The target was the putative beta-lactamase-inhibitor-like PepSY-like domain-containing protein from Pontibacter, possibly a single domain of it.

Target sequence: MSVFLLSCSNDENDVVPNDVPEAVKNTLTTNFSNAMDVEWEKSGTNYEADFDVAGVDHEALIEPSGEMLMYKYDIPETELPDAVTAAISQNYSGMHIDDAERLYQGNDEFYQVDLDNSGTDVHLVFSPDGQEQTEPAYWD

Starting nanobody, numbered sequentially along the chain: QVQLQESGGGLVQAGGSLRLSCAASGNTSSLYIMGWYRQAPGKEREFVAAITRDGNTDYADSVKGRFTISRDNAKNTVYLQMNSLKPEDTAVYYCASAPFFYWGQGTQVTVSS

Structure prediction before any mutation:
């Protein structure tokens, strides 16, 4: 049997579905009824869901009451706003965009990027108009 | 703001076909994932199909092989081609952007036996 099996590492915060409040599970199924491969974690007093929609990785942060605080999903580089790619080109020349995500905190839209070169990783959050943000912090 | 407008619903006999359209307007840059949902009388809204701007698709098991979702990015329009329609496909069909920010008003599809 291959040792390259599924990466089934249980983070210490992993939560089985029976221990997730019904309000939290209802928020996910109401808003993402086609979510696949749902995995739950405890995050402080909140719950994180990791899941797949249409082949796209998603993550949501939900309060015990069922309120969704933030969520994100993977996007291709071509989905980044022009202002964000311009800011990266200007301020981080020579680095490659390794990963990009669209992030929502309430109604506010942000973009997370992972920049890489052969020795450095940089994790950034941008507003749609290309301004680097310290809030929200990069959500790993 | 984004507005989604469905069209193309109607009455059709079982075995027939319909093509639904969803035109998006407004600030459409965030509409990476769009899809179709449906709600029959007395039932909960259920997923039908989704498509990303770069062409990845997903379908509910009940419609695989019969329905095809497609997208014209230049027109900001998503289509649902529904073939081999059955009475159980009768529902109001809603266009939506994933996951929840924008929904259309719905278009009625009625399949008679």
């Amino acid at each position: 049997m291959s040792v390259f099996l599924l990466s089934c590492s249980n983070d210490e915060n992993d939560v089985v579905p029976n221990d997730v409040p019904e309000a939290v599970k209802n928020t996910l199924t109401t808003n993402f009824s086609n979510a696949m491969d749902v995995e739950w974690e405890k995050s402080g007093t909140n719950y994180e869901a990791d899941f797949d929609v249409a082949g796209v990785d998603h993550e949501a942060l939900i309060e015990p009451s069922g309120e969704m605080l933030m969520y994100k999903y993977d996007i291709p580089e071509t989905e980044l706003p022009d202002a964000v790619t311009a800011a990266i080109s200007q301020n981080y020349s020579g680095m490659h965009i390794d990963d990009a995500e669209r992030l929502y905190q309430g109604n506010d839209e942000f973009y997370q990027v992972d920049l890489d070169n052969s020795g450095t990783d940089v994790h950034l959050v941008f507003s749609p108009d290309g301004q680097e943000q310290t809030e929200p912090a990069y959500w790993d | 703001q984004v507005q989604l407008q469905e069209s193309g619903g109607g009455l059709v006999q079982a075995g027939g076909s319909l093509r639904l359209s969803c035109a998006a307007s407004g600030n459409t840059s965030s509409l990476y994932i769009m899809g179709w949902y449906r709600q029959a009388p007395g039932k909960e809204r259920e997923f039908v199909a989704a498509i990303t701007r770069d062409g990845n698709t997903d379908y509910a098991d009940s419609v695989k092989g019969r329905f095809t979702i497609s997208r014209d990015n230049a027109k900001n329009t998503v289509y649902l081609q529904m073939n081999s329609l059955k009475p159980e496909d009768t529902a109001v069909y809603y266009c939506a952007s994933a996951p929840f920010f924008y929904w259309g008003q719905g278009t009625q599809v009625t399949v008679s036996s």

All structures and binding effects described here were computed, and none was measured.

## Variant 1: S30Y and I33H

With S30Y and I33H in CDR1, the predicted interaction was far weaker than that of the starting design, which remained the template. Binder Ser30 had only grazed target Tyr73, Arg102, Tyr104 and Glu109, while Ile33 had rested against target Val56. The variant could not be placed reliably on the target. A bulky ring at 30 or a polar one at 33 may have been responsible, but the two effects could not be separated.

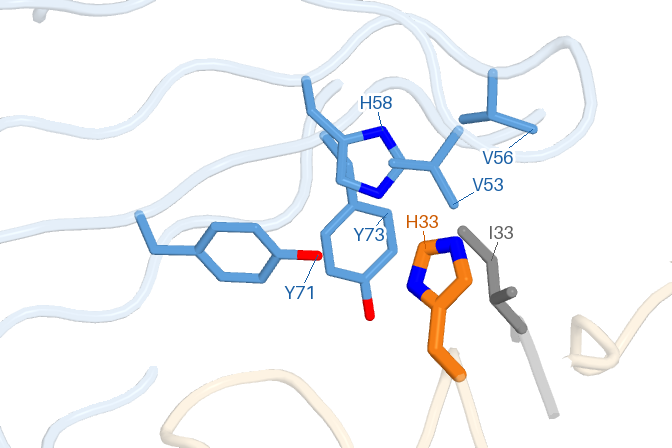
The I33H site with target Val53, Val56, His58, Tyr71 and Tyr73, showing the old side chain in gray, the new one in orange and target residues in blue. Throughout, dashed lines are the polar contacts of just the one model drawn; the text goes by what most predictions agree on, which may be fewer bonds.

## Variant 2: P99F

The P99F variant, altered in CDR3, kept about the same predicted affinity and was not adopted. Binder Pro99 had lain against target Phe32 and Tyr71. Phenylalanine retained both and also reached Asn31 and Met68, so there appeared to be room for a larger side chain, but no reward for filling it.

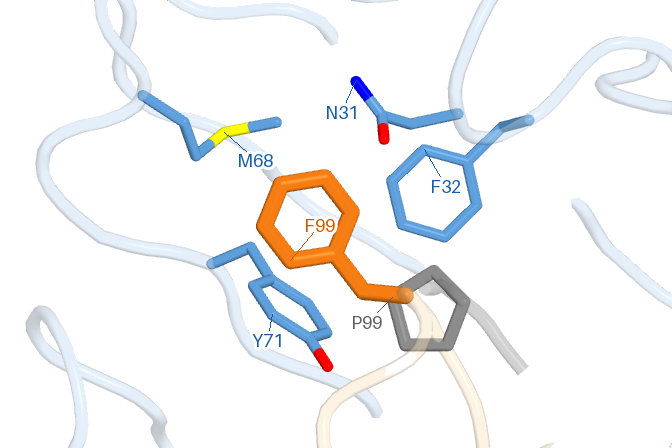
P99F with target Asn31, Phe32, Met68 and Tyr71.

## Variant 3: S29A and P99T

By the model's reckoning, the variant with S29A in CDR1 and P99T in CDR3 bound about as well as the template, which stayed unchanged. Binder Ser29 had brushed target Glu79 and Arg102, and alanine brushed only Glu79. Thr99 exchanged proline's packing against target Phe32 and Tyr71 for contact with Tyr73 and a hydrogen bond from its own backbone to Tyr71. Unlike proline, threonine has a backbone NH to donate, but any gain may have been offset by the lost packing.

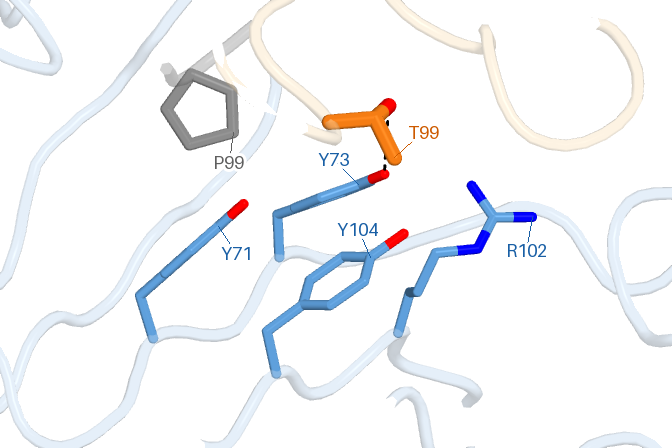
P99T with target Tyr71, Tyr73, Arg102 and Tyr104, the old binder laid onto the new pose.

## Variant 4: Y32I

The Y32I substitution in CDR1 was expected to cost a great deal of affinity and was discarded. Binder Tyr32 had spread across target Val56, Tyr73, Ile75, Pro76 and Glu79, and with isoleucine no dependable binding arrangement emerged. Hydrophobicity alone was evidently insufficient. This largely nonpolar patch probably needed the reach and flat face of the aromatic ring.

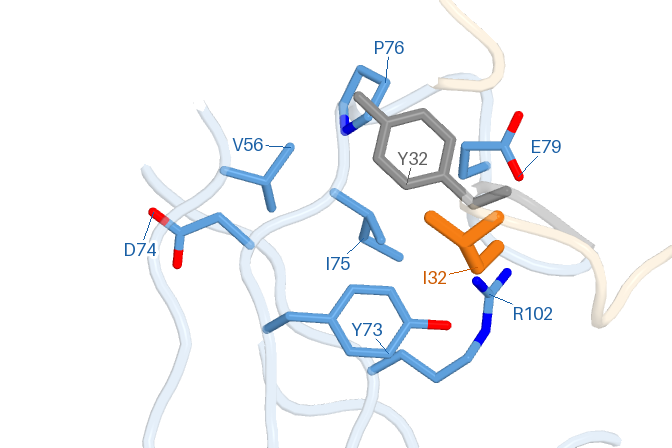
Y32I with target Val56, Tyr73, Asp74, Ile75, Pro76, Glu79 and Arg102, the variant laid onto the earlier design's pose.

## Variant 5: A98Q

After A98Q in CDR3, modelled binding moved upward, and this variant became the template. Binder Ala98 had made no consistent contact with the target. Glutamine reached target Phe32 and formed a hydrogen bond to His58. The gain plausibly came from a side chain long enough to cross the gap and polar enough to find a partner on the other side.

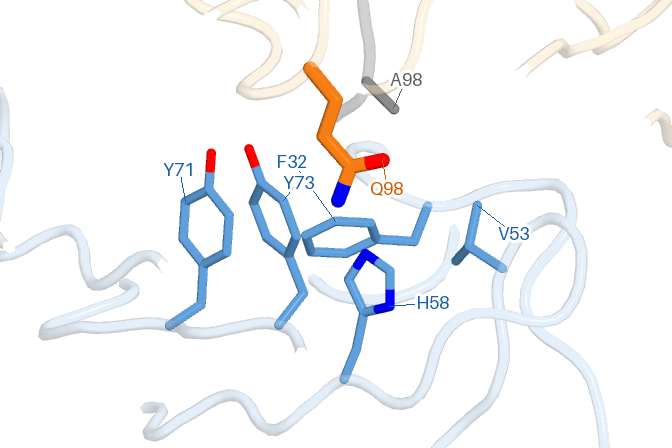
A98Q with target Phe32, Val53, His58, Tyr71 and Tyr73.

## Variant 6: F100G

With F100G in CDR3, the computed interaction lost much of its strength against the template, and the substitution was dropped. Binder Phe100 had leaned against target Asn31 and Phe32, whereas the glycine variant had no well-defined placement. Removing the side chain eliminated that packing surface and may also have made the loop more flexible.

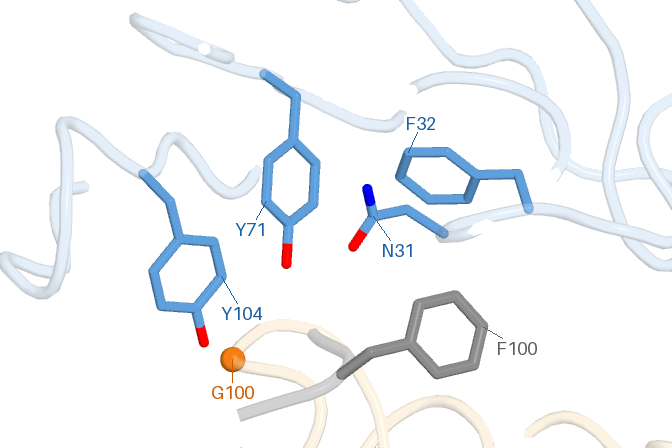
F100G with target Asn31, Phe32, Tyr71 and Tyr104, the variant laid onto the earlier design's pose.

## Variant 7: S30N and N56R

The variant with S30N in CDR1 and N56R in CDR2 gained predicted affinity and replaced the template. Binder Ser30 had touched target Arg102 and hydrogen-bonded to it through the binder backbone. Asn30 lost that bond but kept the contact, and added hydrogen bonds to target Tyr104 and Glu109, as suits an amide that can both donate and accept.

Binder Asn56 had only skimmed target Ala54, while the longer Arg56 hydrogen-bonded to the backbone of target Gly55. Either substitution, or both, could have produced the gain.

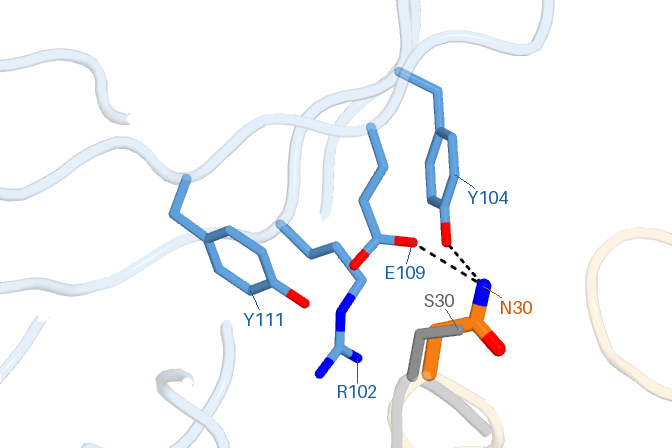
S30N with target Arg102, Tyr104, Glu109 and Tyr111.

## Variant 8: S29K and Y32R

The model judged the variant with S29K and Y32R in CDR1 a much weaker binder than the template, and neither substitution was kept. Binder Ser29 had been marginal to the interface, but Tyr32 had covered target Val56, Tyr73, Pro76 and Glu79. The variant's position on the target was uncertain. Positive charges might have seemed suited to the neighborhood of Glu79, yet they did not make up for the change. Given Y32I, losing the ring was the likelier cause, although Lys29 may have contributed.

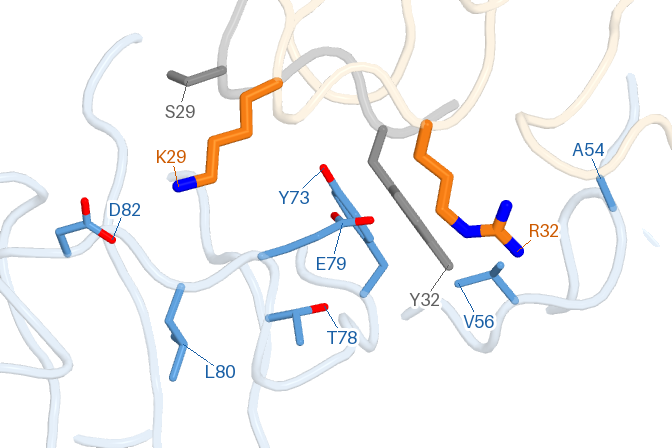
Y32R and S29K with target Ala54, Val56, Tyr73, Thr78, Glu79, Leu80 and Asp82.

## Variant 9: S29M

The S29M variant, altered in CDR1, was predicted to lose affinity for the target and was set aside. Binder Ser29 had made glancing contact with target Glu79 and Arg102, and methionine kept only that with Glu79. So small a difference did not explain the loss.

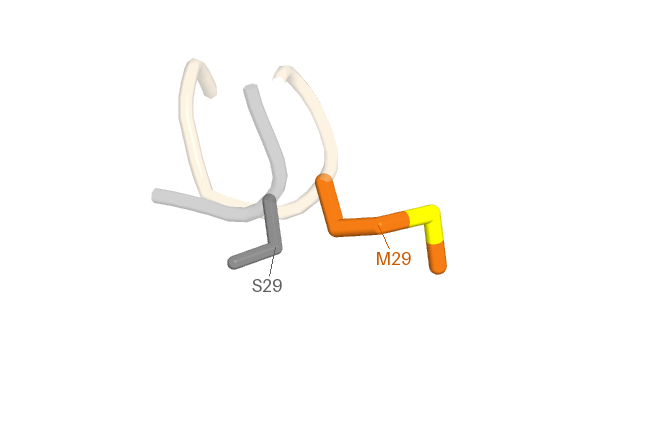
S29M, with no target residue close enough to be drawn.

## Variant 10: F100L

Per the model, binding after F100L in CDR3 rose above that of the template, and the substitution was carried forward. Binder Phe100 had sat against target Thr30, Asn31 and Ser33. Leucine gave up Thr30, kept Asn31 and Ser33, and formed a backbone-to-backbone hydrogen bond with Asn31. The smaller side chain may have let the main chains approach each other while preserving the packing that glycine could not supply.

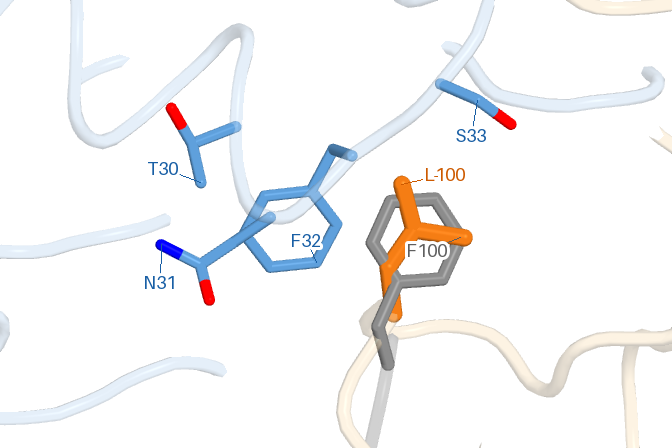
F100L with target Thr30, Asn31, Phe32 and Ser33.

## Variant 11: F101R

With F101R in CDR3, the predicted interaction roughly kept the strength of the template, and phenylalanine was retained. Binder Phe101 had rested against target Tyr71, and arginine hydrogen-bonded to that residue instead. Tyrosine offers both a ring and a hydroxyl, which may be why it accepted either kind of partner.

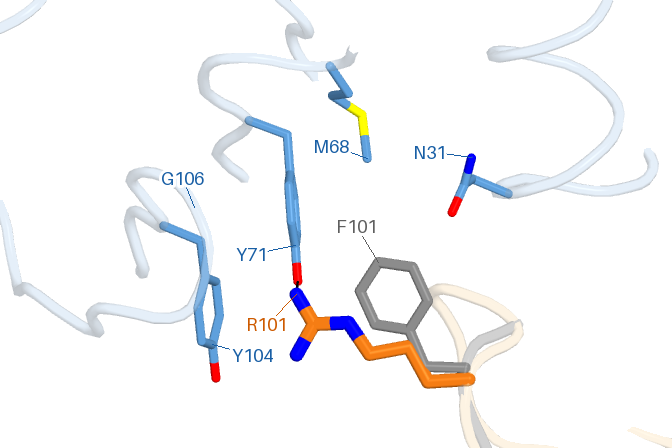
F101R with target Asn31, Met68, Tyr71, Tyr104 and Gly106.

## Variant 12: S29G and I33L

The variant with S29G and I33L in CDR1 lost computed affinity and was not taken further. Like serine, binder Gly29 only brushed target Glu79 and Arg102. Leu33 contacted target Val53 in place of Val56, the partner of isoleucine. The different branching may have spoiled the fit against Val56, though added flexibility from glycine could not be excluded.

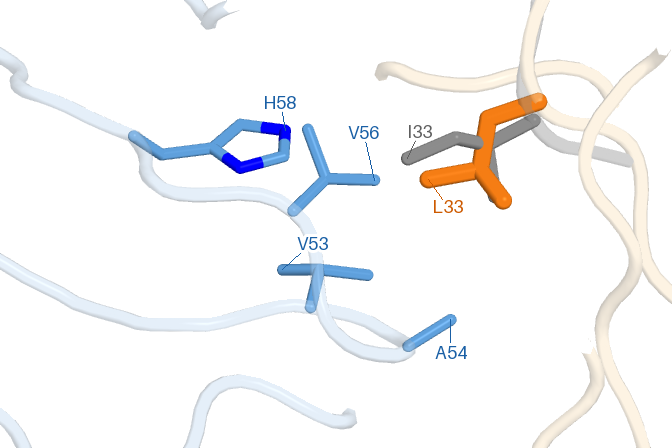
I33L with target Val53, Ala54, Val56 and His58.

## Variant 13: I33V

By the model's estimate, the I33V variant was a weaker binder than the template, so Ile33 stayed in CDR1. Isoleucine had sat firmly against target Val56, whereas valine only grazed Val53, Ala54 and Val56. Valine is branched in the same way but has one carbon fewer, suggesting that this site depended on isoleucine's full length.

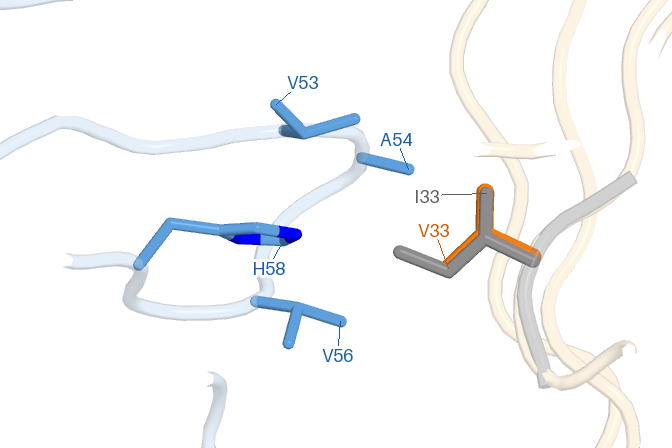
I33V with target Val53, Ala54, Val56 and His58.

## Variant 14: S29M

On the template that now included Leu100, S29M was expected to lower affinity, as it had before, and was not kept. Binder Met29 made the same faint contacts with target Glu79 and Arg102 as serine. The repeat supported a real preference in the model, but the contacts again gave no reason for it.

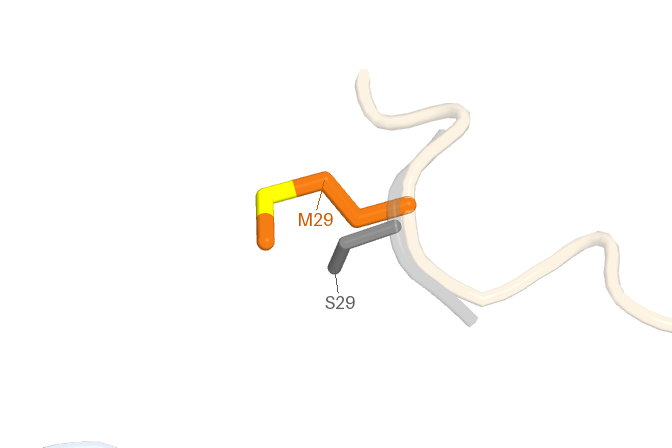
S29M in this template, with no target residue near enough to be drawn.

## Variant 15: S29Q

After S29Q in CDR1, modelled binding moved neither clearly up nor down, and the template stood. Binder Gln29, like serine, lay at the fringe of target Glu79 and Arg102. Glutamine is similar in size to methionine, so bulk was unlikely to explain the S29M results. A polar side chain may simply have suited this peripheral position better than a long hydrophobic one.

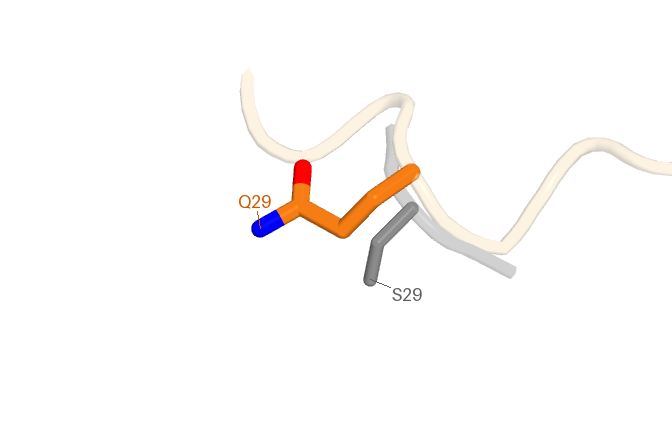
S29Q, with no target residue within drawing range.

## Variant 16: I33F and D58K

With I33F in CDR1 and D58K in CDR2, the predicted interaction fell far below that of the template, and both were discarded. Binder Phe33 kept isoleucine's contact with target Val56 and added Val53, Ala54, His58 and Tyr73, but binder Tyr32 lost its own contact with Val56. Lys58 stayed against target Ala54 but lacked the hydrogen bond that Asp58 had made to target Asn34.

The larger ring may have crowded Tyr32, and the charge reversal may have hurt too. Whichever mattered more, wider contact at position 33 did not bring better predicted binding.

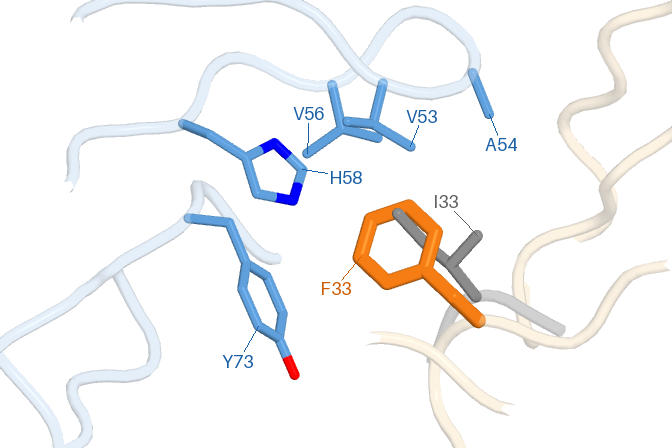
I33F with target Val53, Ala54, Val56, His58 and Tyr73.

## Variant 17: R56V and P99K

The variant with R56V in CDR2 and P99K in CDR3 lost predicted affinity, leaving the template in place. Binder Val56, whose side chain cannot hydrogen-bond, lost arginine's link to the target Gly55 backbone and only skimmed Ala54. Lys99 kept proline's contacts with target Phe32 and Tyr71 and added Asn31.

Elsewhere, binder Gln98 lost contact with target Val53, and binder Phe101 with target Tyr71. Binder Ser29 gained contact with target Arg102, a hydrogen bond to Glu109 and, through its own backbone, another to Tyr73. The interface had apparently shifted, so the loss could not be assigned to the missing Gly55 bond alone.

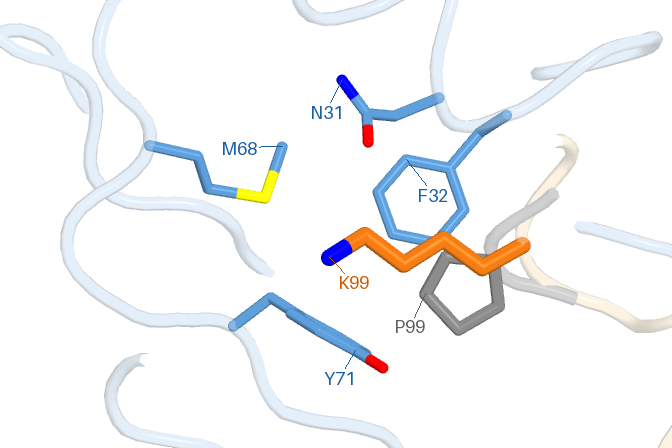
P99K with target Asn31, Phe32, Met68 and Tyr71.

## The resulting design and the target's preferences

The best design was variant 10, carrying S30N, N56R, A98Q and F100L. It was predicted to bind far better than the starting nanobody, with moderate confidence in the modelled interface.

Final sequence: QVQLQESGGGLVQAGGSLRLSCAASGNTSNLYIMGWYRQAPGKEREFVAAITRDGRTDYADSVKGRFTISRDNAKNTVYLQMNSLKPEDTAVYYCASQPLFYWGQGTQVTVSS

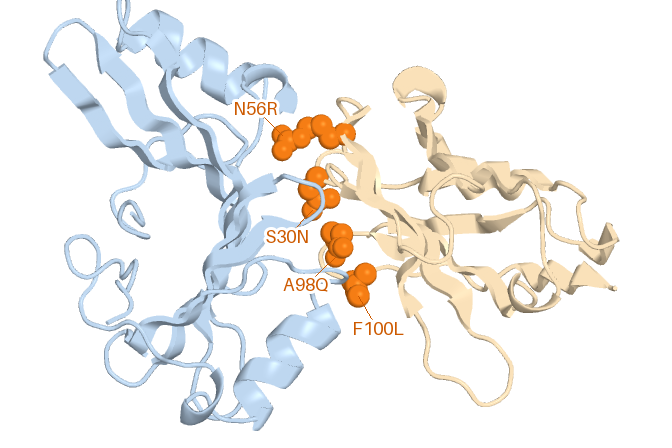
The whole final complex, with the target in pale blue, the binder in pale orange and side chains that differ from the start as orange spheres.

The predictions favored tyrosine at binder position 32, covering target Val56, Tyr73, Pro76 and Glu79, with isoleucine at 33 meeting the same Val56. In CDR3 they favored leucine at 100, whose backbone paired with target Asn31, and glutamine at 98. In the final model, Gln98 contacted target Val53 and hydrogen-bonded to the Ser33 backbone, so its earlier bond to His58 was not a fixed feature.

Around this core, the predictions favored polar partners. Binder Asn30 bonded to target Tyr104 and Arg56 to the target Gly55 backbone, although their benefit was seen only as a pair. Binder Asp58 bonded to target Asn34. The salt bridge from binder Arg53 to target Glu79 was never varied, nor were the framework contacts of Tyr37 and Phe47 with target Ser33 and Asn34, respectively. Binder positions 99 and 101, beside target Tyr71, accepted some changes without predicted gain, and 29 accepted glutamine.

The predictions argued against replacing the ring at binder position 32, shortening Ile33, and placing glycine at 100 or methionine at 29. Histidine, leucine or phenylalanine at 33, tyrosine at 30, valine at 56 and lysine at 58 also looked unpromising, though each was tested only alongside another substitution.